Researcher: The target's only tryptophan sits in a loop at the site this nanobody faces. The target is a PIN domain-containing protein from Bacteroidota, with this sequence: MAKGYLIDTSAVIKYLNGTFPEKSLERLDRILDKESIVSFITEIELQVWNPPNAQDIEIYLQFIMGSTVLGIEESIIQETIRIRKNYNLKLPDALIAATAMVYKLTLVADNDKDFLRVPSLKYLNPKEV

The starting nanobody (VHH) is: EVQLVESGGGLVQPGGSLRLSCAASGFNFRGHVMSWVRQAPGKGLEWIGRITVGGRTFYNPSLKSLVTISRDNSKNTLYLQMNSLRAEDTATYYCATYSAGSEFGELAYWGQGTTVTVSS

Modelled complex:
């Protein structure tokens, strides 16, 4: 079975704008060449954030259209409740972590402070080699 | 110092083709996402497209069939191929990139532009 990655909102933005270090961009590029998977939270966040450059909205839409978007389901709700009770992540982060765990995906994000606190979460920061 | 210098503009007949170049210096070109933007006389800026470090491209939907963006990292050069040009494509064409220090940033570095005129 192929293993996959769930890409967090800020990681998507930094990839598309090129504001990660070069080796981080290369790693994300290899991941995204295989498959682009995001949460519905990321779908929402990319469209409600008002970026400084108006063209970025269209780029985010094109990225979403080329991605698999994972929705909410009961197993994700239950895992989110467990994560919130045990590790005190904010609700959007807990939902994203729960989605990655339910689908057995590695979460790609630049938020070590919150995500390293969740045991059993497979987590990759593109800045880390 | 970051420098972006566009070239290849000029007069072209309707239906013609043109390739613009953007020569980059003063930064690590290979590690930067690059964009093309244009401004028709008396009009605002219009986004053309973006190319990522790995060569993935995103285009303004109204221009997608007419343009192709490519890059040659060995020459530190960004390209814009334009085909089937129309009078409404008359504009100054700019290349641009995000600043290295901006997390979610703005296009911080722009070239001087090269002018394309589409006329009979």
């Amino acid at each position: 079975m192929a293993k996959g990655y769930l890409i967090d909102t800020s990681a998507v933005i930094k990839y598309l704008n090129g504001t990660f270090p070069e080796k981080s961009l290369e790693r994300l590029d290899r991941i995204l060449d295989k498959e682009s998977i995001v949460s519905f939270i990321t779908e929402i966040e990319l469209q409600v954030w008002n970026p400084p450059n108006a063209q970025d909205i269209e780029i985010y839409l094109q990225f979403i259209m080329g991605s698999t978007v994972l929705g909410i389901e009961e197993s994700i709700i239950q895992e989110t409740i467990r994560i919130r009770k045990n590790y005190n992540l904010k609700l959007p982060d807990a939902l994203i972590a729960a989605t990655a765990m339910v689908y057995k995906l590695t979460l790609v994000a630049d938020n070590d402070k919150d995500f390293l606190r969740v045991p059993s979460l497979k987590y990759l920061n593109p800045k880390e080699v | 110092e970051v420098q972006l210098v566009e070239s290849g503009g000029g007069l072209v007949q309707p239906g013609g083709s043109l390739r613009l170049s953007c020569a980059a210096s003063g930064f690590n070109f290979r590690g930067h996402v690059m964009s093309w933007v244009r401004q028709a006389p008396g009009k605002g800026l219009e986004w053309i497209g973006r190319i990522t470090v790995g060569g993935r491209t995103f285009y303004n939907p109204s221009l997608k069939s007419l343009v192709t963006i490519s890059r040659d990292n060995s020459k530190n050069t960004l390209y814009l191929q334009m085909n089937s040009l129309r009078a409404e494509d008359t504009a100054t064409y700019y290349c641009a990139t995000y600043s290295a220090g901006s997390e979610f940033g703005e296009l911080a570095y722009w070239g001087q532009g090269t002018t394309v005129t589409v006329s009979s």

Modeller: Every effect I describe rests on a computed assessment of a predicted interface, so neither structures nor outcomes are measured. Mutations are always in the binder, and numbering is sequential along each chain.

Researcher: What is the impact of p.Ser102Tyr, in CDR3, on binding strength?

Modeller: Predicted strength falls sharply. The serine only grazes target Thr19, and with tyrosine the binder has no reliable placement. Perhaps this part of the loop cannot accommodate a ring.

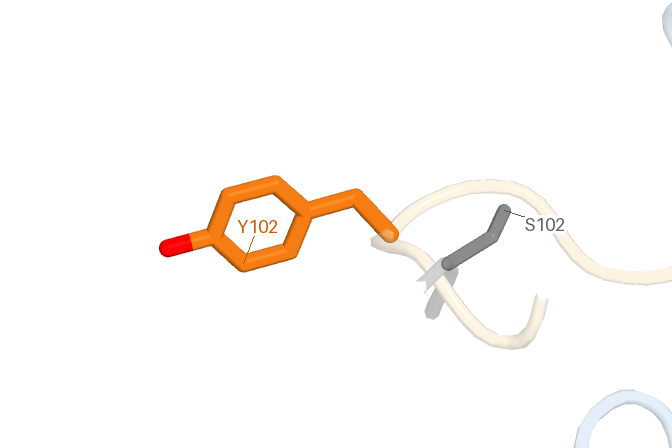
The p.Ser102Tyr variant is overlaid on the earlier pose, old side chain gray and new orange, with target residues, blue in other close-ups, too distant to draw. In every panel, a dashed line is a polar contact in that particular model; the text follows the consensus of the predictions, so the two can differ.

Researcher: True or false: p.Val33Ser, in CDR1, binds about as well as the running best, still our starting design?

Modeller: False; it is predicted to bind worse. Valine rests against target Asn17 and Gly18. Serine keeps the Asn17 contact and hydrogen-bonds to the target's Leu16 backbone, but leaves Gly18. Nonpolar coverage seems worth more here than the new bond.

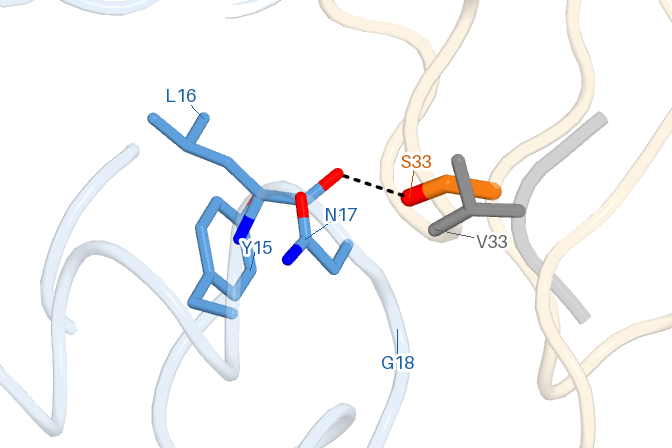
Here p.Val33Ser appears with target Tyr15, Leu16, Asn17 and Gly18.

Researcher: Does p.Phe58Tyr + p.Tyr98Asp + p.Phe104Tyr, spanning CDR2 and CDR3, hurt binding?

Modeller: Yes, badly, in the prediction. Originally, Phe58 lies against target Leu16, Ile59, Gln62 and Phe63; Tyr98 hydrogen-bonds to target Asn53 and Asp56; and Phe104 meets target Ser10, Ile13, Lys14 and Trp49. The variant yields no dependable complex. Aspartate could be repelled by target Asp56, but no single mutation can be blamed.

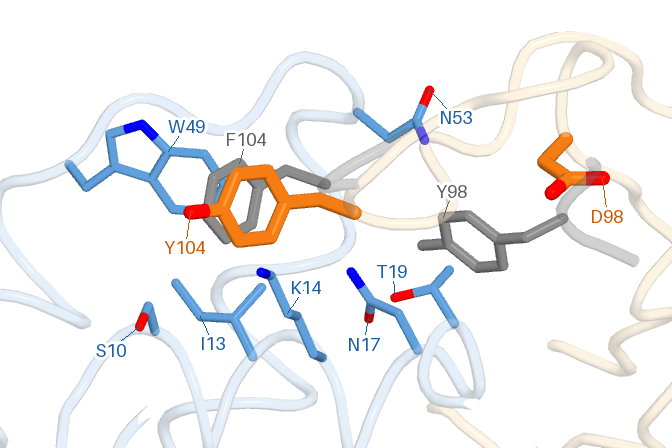
The p.Phe104Tyr and p.Tyr98Asp mutations are shown with target residues including Ile13, Lys14, Trp49 and Asn53.

Researcher: Would p.Gly105Leu, in CDR3, tighten or loosen the grip?

Modeller: Loosen it greatly, as modelled. Glycine's backbone hydrogen-bonds to target Asn53, whereas the leucine variant's position is uncertain. A bulky side chain probably fits poorly here.

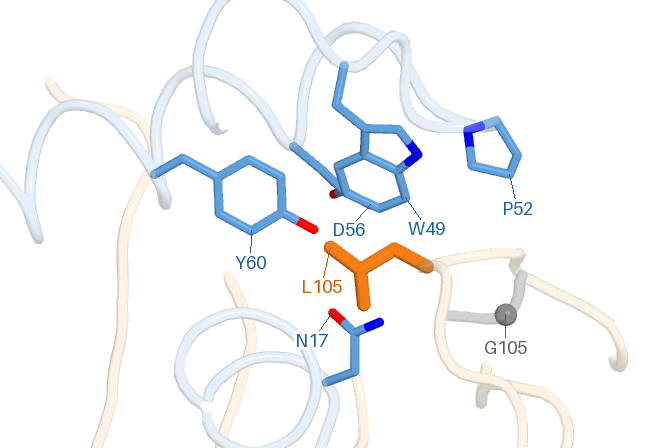
Target Asn17, Trp49, Pro52, Asp56 and Tyr60 surround p.Gly105Leu.

Researcher: How would p.Thr52Val, in CDR2, change engagement with the target?

Modeller: It strengthens predicted engagement and joins the running best. Threonine contacts target Tyr15; valine contacts both Tyr15 and Leu16. Trading a hydroxyl for a methyl preserves the shape and likely suits these hydrophobic neighbours.

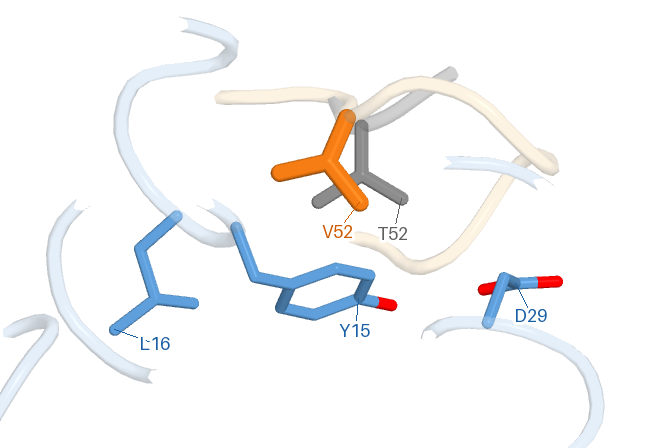
Here p.Thr52Val lies beside target Tyr15, Leu16 and Asp29.

Researcher: Does the opposite swap next door, p.Val53Thr, improve binding?

Modeller: Yes, predicted binding improves, and this is carried forward too. Threonine retains valine's contact with target Leu25 and adds a hydrogen bond to target Asp29, apparently matching a partly polar spot. Nearby, binder Gly54 gains backbone bonds to target Tyr15 and Asp29, and binder Arg56 bonds to target Ser36, although binder Arg30 parts from target Glu22.

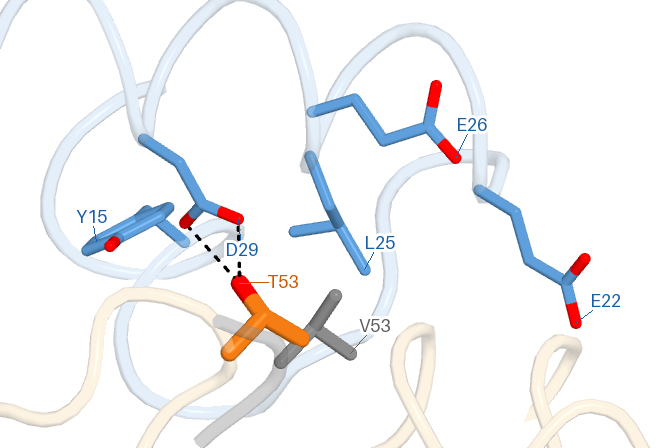
Target Tyr15, Glu22, Leu25, Glu26 and Asp29 frame p.Val53Thr.

Researcher: What does p.Thr53Tyr do to binding strength?

Modeller: Computed strength drops steeply. Tyrosine spreads over target Glu22, Leu25, Glu26 and Asp29, but threonine's hydrogen bond disappears, as do those from binder Gly54 to target Tyr15 and binder Arg56 to target Ser36. The ring may displace the loop, so touching more residues need not help.

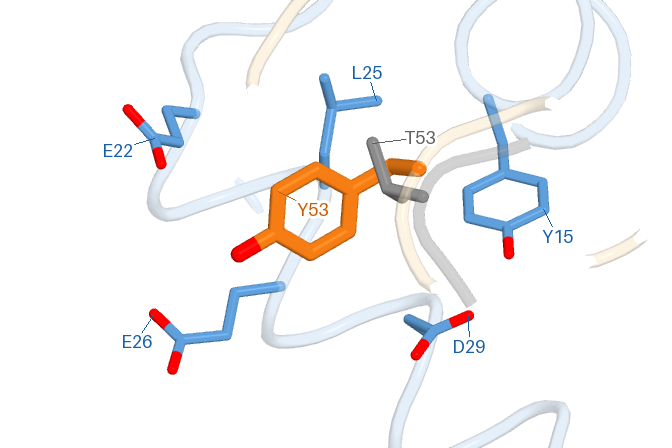
Here p.Thr53Tyr is drawn with target Tyr15, Glu22, Leu25, Glu26 and Asp29.

Researcher: Is it true that p.Arg30Lys, in CDR1, and the running best bind about equally?

Modeller: True, by the prediction, so arginine stays. It has no lasting target contact now, while lysine forms a salt bridge with target Glu26. Such pairs often add little, since water competes for both charges.

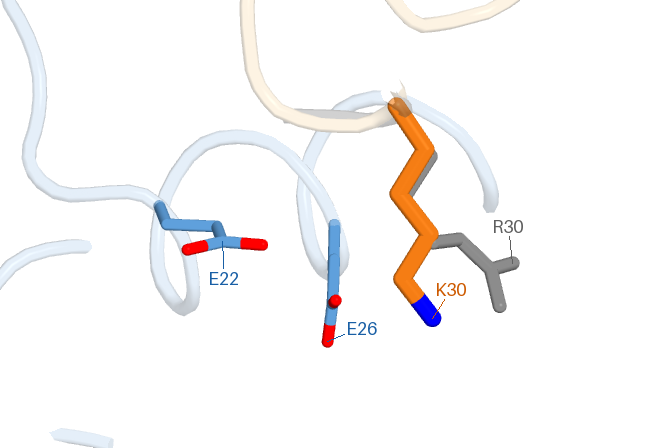
Target Glu22 and Glu26 appear beside p.Arg30Lys.

Researcher: Does p.Phe104Val, in CDR3, hurt binding?

Modeller: No, predicted binding is essentially unchanged, and phenylalanine remains. In the running best it now leans on target Trp49 and Pro52, and valine does likewise. An aromatic ring seems unnecessary for this hydrophobic contact.

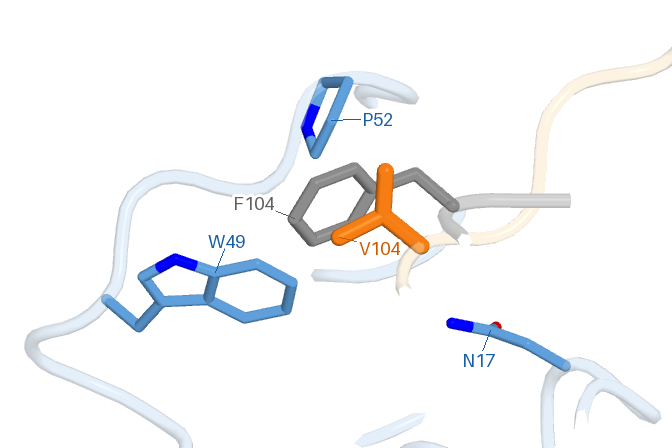
Here p.Phe104Val appears with target Asn17, Trp49 and Pro52.

Researcher: Would p.Ala100Gly, in the same loop, tighten or loosen the grip?

Modeller: Neither, the prediction suggests. Alanine makes no consistent target contact, nor does glycine, and the running best stands.

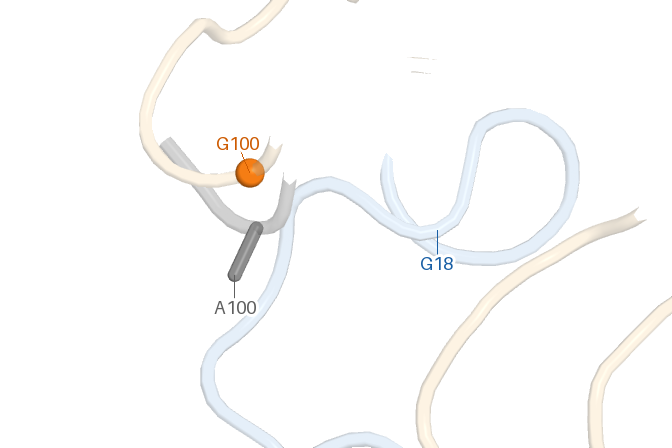
Target Gly18 is drawn near p.Ala100Gly.

Researcher: How would p.Gly54Asn, in CDR2, alter engagement?

Modeller: It weakens modelled engagement. Glycine bonds through its backbone to target Tyr15 and Asp29; asparagine bonds to both and to target Asp33. However, binder Thr53 loses target Leu25, and binder Arg56 loses its bonds to target Leu32 and Ser36. Making room for a side chain may cost its neighbours too much.

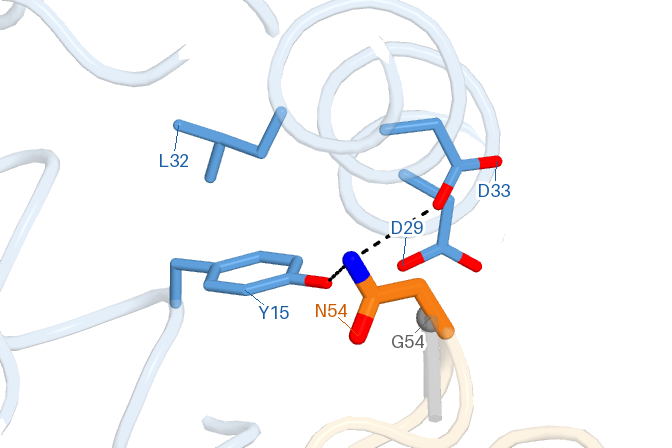
Target Tyr15, Asp29, Leu32 and Asp33 surround p.Gly54Asn.

Researcher: Does p.Arg50Thr + p.Ala100Ser + p.Ser102Arg improve binding?

Modeller: No, it makes predicted binding worse. Arg50, in CDR2, forms a salt bridge with target Asp56 and hydrogen-bonds to target Leu16 and Asn17. Threonine keeps only the packing against target Ile59, and neither new CDR3 residue holds a target contact. Losing Arg50 is a plausible cause, though it is not isolated.

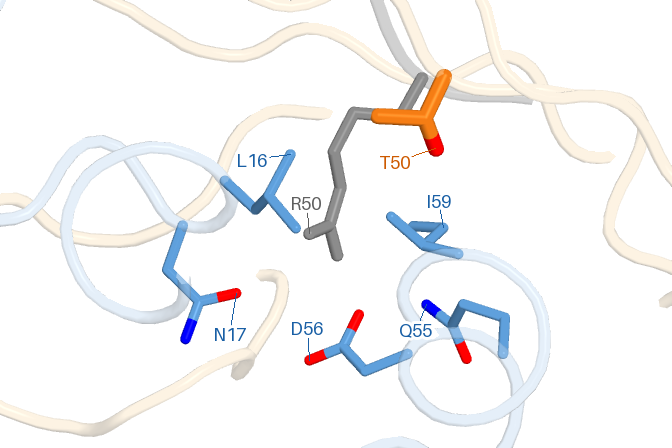
Here p.Arg50Thr is shown with target Leu16, Asn17, Gln55, Asp56 and Ile59.

Researcher: What impact does p.Asn28Lys + p.Thr53Leu + p.Phe58Leu have?

Modeller: Expected binding strength decreases greatly. The mutations replace CDR1's hydrogen-bond partner for target Glu22, CDR2's hydroxyl for target Asp29, and the ring against target Leu16 and Phe63. No trustworthy arrangement emerges, and their effects cannot be separated.

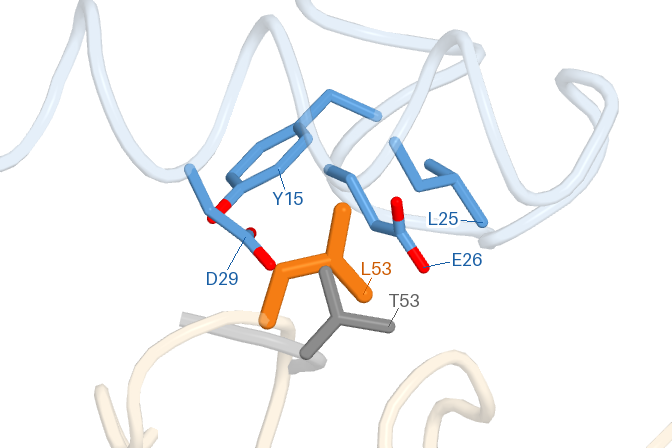
The p.Thr53Leu mutation is overlaid on the earlier pose beside target Tyr15, Leu25, Glu26 and Asp29.

Researcher: True or false: p.Ala100Gly + p.Ser102Gly + p.Gly105Ser, all in CDR3, roughly matches the running best?

Modeller: False; it is predicted to bind better, and all three are kept. These positions previously brushed the target at most. Now Gly102 and Ser105 make backbone hydrogen bonds to target Thr19 and Asn53, respectively, while Gly100 just grazes target Thr19. Binder Glu103 also gains contacts with target Ile13 and Asn17. Together, the mutations may let the loop settle closer.

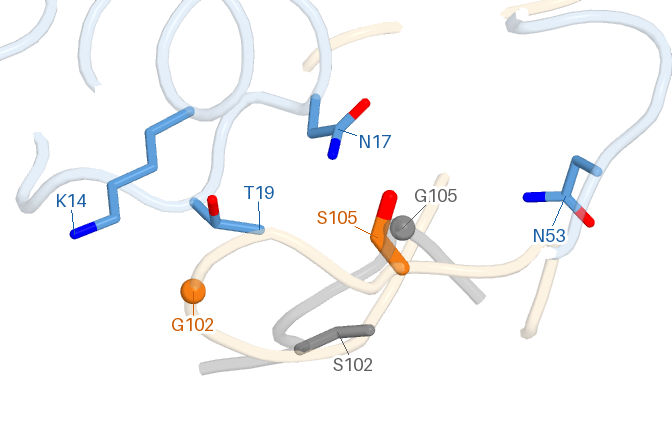
The p.Gly105Ser and p.Ser102Gly mutations appear with target Lys14, Asn17, Thr19 and Asn53.

Researcher: Does p.Gly31Leu + p.Val33Ala + p.Tyr98Asn, across CDR1 and CDR3, hurt binding?

Modeller: Yes, predicted binding suffers greatly. Leu31 packs against target Glu22 and Glu26, where glycine made little contact, but Ala33 loses valine's hold on target Asn17 and Gly18. Asn98 bonds to the target's Asn17 backbone instead of Gln55, and binder Gly102 loses its bond to target Thr19. Any of the mutations could contribute.

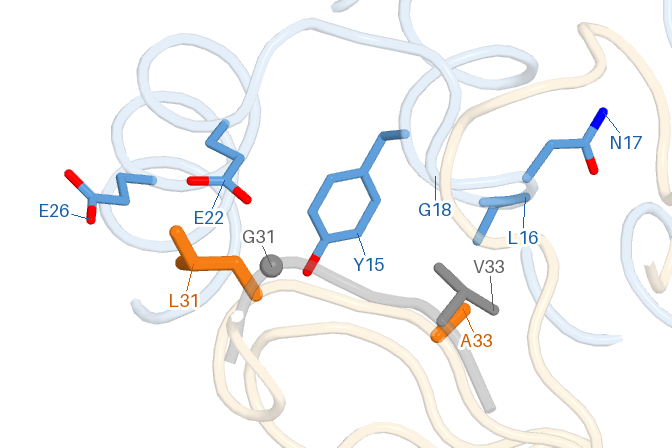
The p.Gly31Leu and p.Val33Ala mutations are drawn with target residues including Asn17, Gly18, Glu22 and Glu26.

Researcher: Would p.Thr53Ile tighten or loosen the grip?

Modeller: Loosen it severely, according to the prediction, leaving no credible docking. Isoleucine is branched like threonine, but larger and unable to hydrogen-bond to target Asp29 through its side chain. Taken with valine and tyrosine, this suggests both size and polarity matter beside target Leu25.

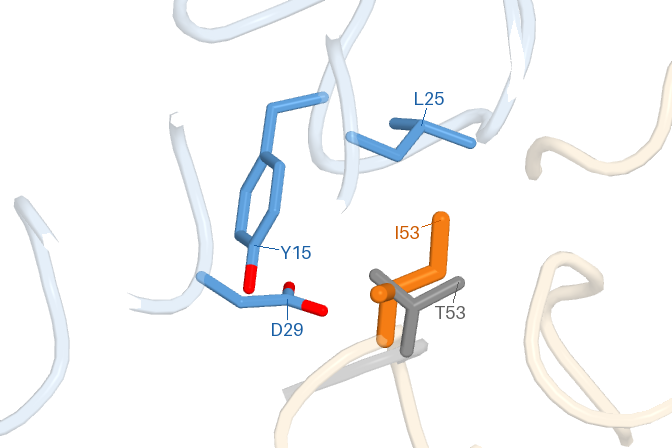
The p.Thr53Ile variant is overlaid on the earlier pose with target Tyr15, Leu25 and Asp29.

Researcher: How would p.Gly102Asp change engagement?

Modeller: It weakens computed engagement. The backbone bond to target Thr19 survives, so the contacts do not explain the decline.

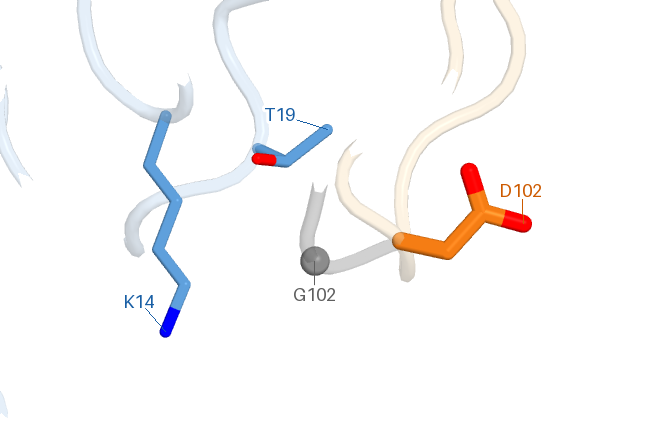
Target Lys14 and Thr19 appear beside p.Gly102Asp.

Researcher: Does restoring serine, p.Gly102Ser, improve binding?

Modeller: No, predicted binding worsens. The backbone bond to target Thr19 fades to a glancing touch. This reversal isolates a contribution from Gly102 in the current loop, perhaps a backbone shape that residues with side chains adopt less easily.

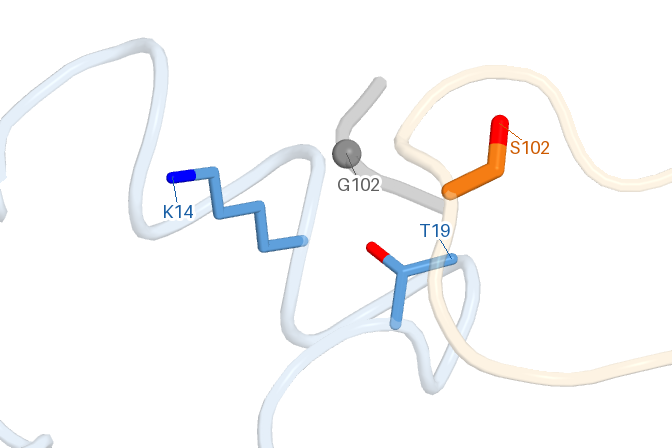
Here p.Gly102Ser is shown with target Lys14 and Thr19.

Researcher: Which design is best overall?

Modeller: The one carrying p.Thr52Val + p.Val53Thr + p.Ala100Gly + p.Ser102Gly + p.Gly105Ser. It is predicted to bind far better than the start, with a confidently modelled interface. Its sequence is: EVQLVESGGGLVQPGGSLRLSCAASGFNFRGHVMSWVRQAPGKGLEWIGRIVTGGRTFYNPSLKSLVTISRDNSKNTLYLQMNSLRAEDTATYYCATYSGGGEFSELAYWGQGTTVTVSS

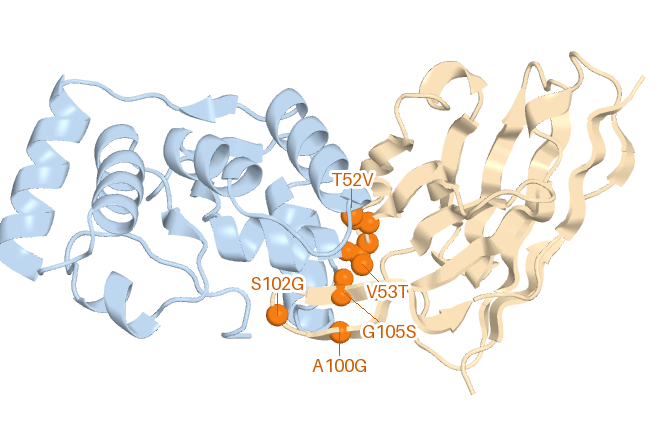
The whole final complex shows the target in pale blue, the binder in pale orange, and side chains differing from the start as orange spheres.

Researcher: So what does this target want from a binder?

Modeller: The predictions favor a closely fitted CDR2: nonpolar Val52 against target Tyr15 and Leu16, small, hydroxyl-bearing Thr53 between target Leu25 and Asp29, and glycine at 54. Binder Arg50 supplies a positive charge for target Asp56, and binder Phe58 covers the hydrophobic patch around target Phe63, though neither is changed alone. In CDR1, valine at 33 is favored over the target's Asn17 and Gly18.

In CDR3, they favor backbone bonds from Gly102 and Ser105 to target Thr19 and Asn53, with either phenylalanine or valine at 104 against target Trp49. They argue against bulk at binder positions 53 and 105, shrinking Val33, and replacing Gly54 or Gly102, even when a replacement brings new contacts.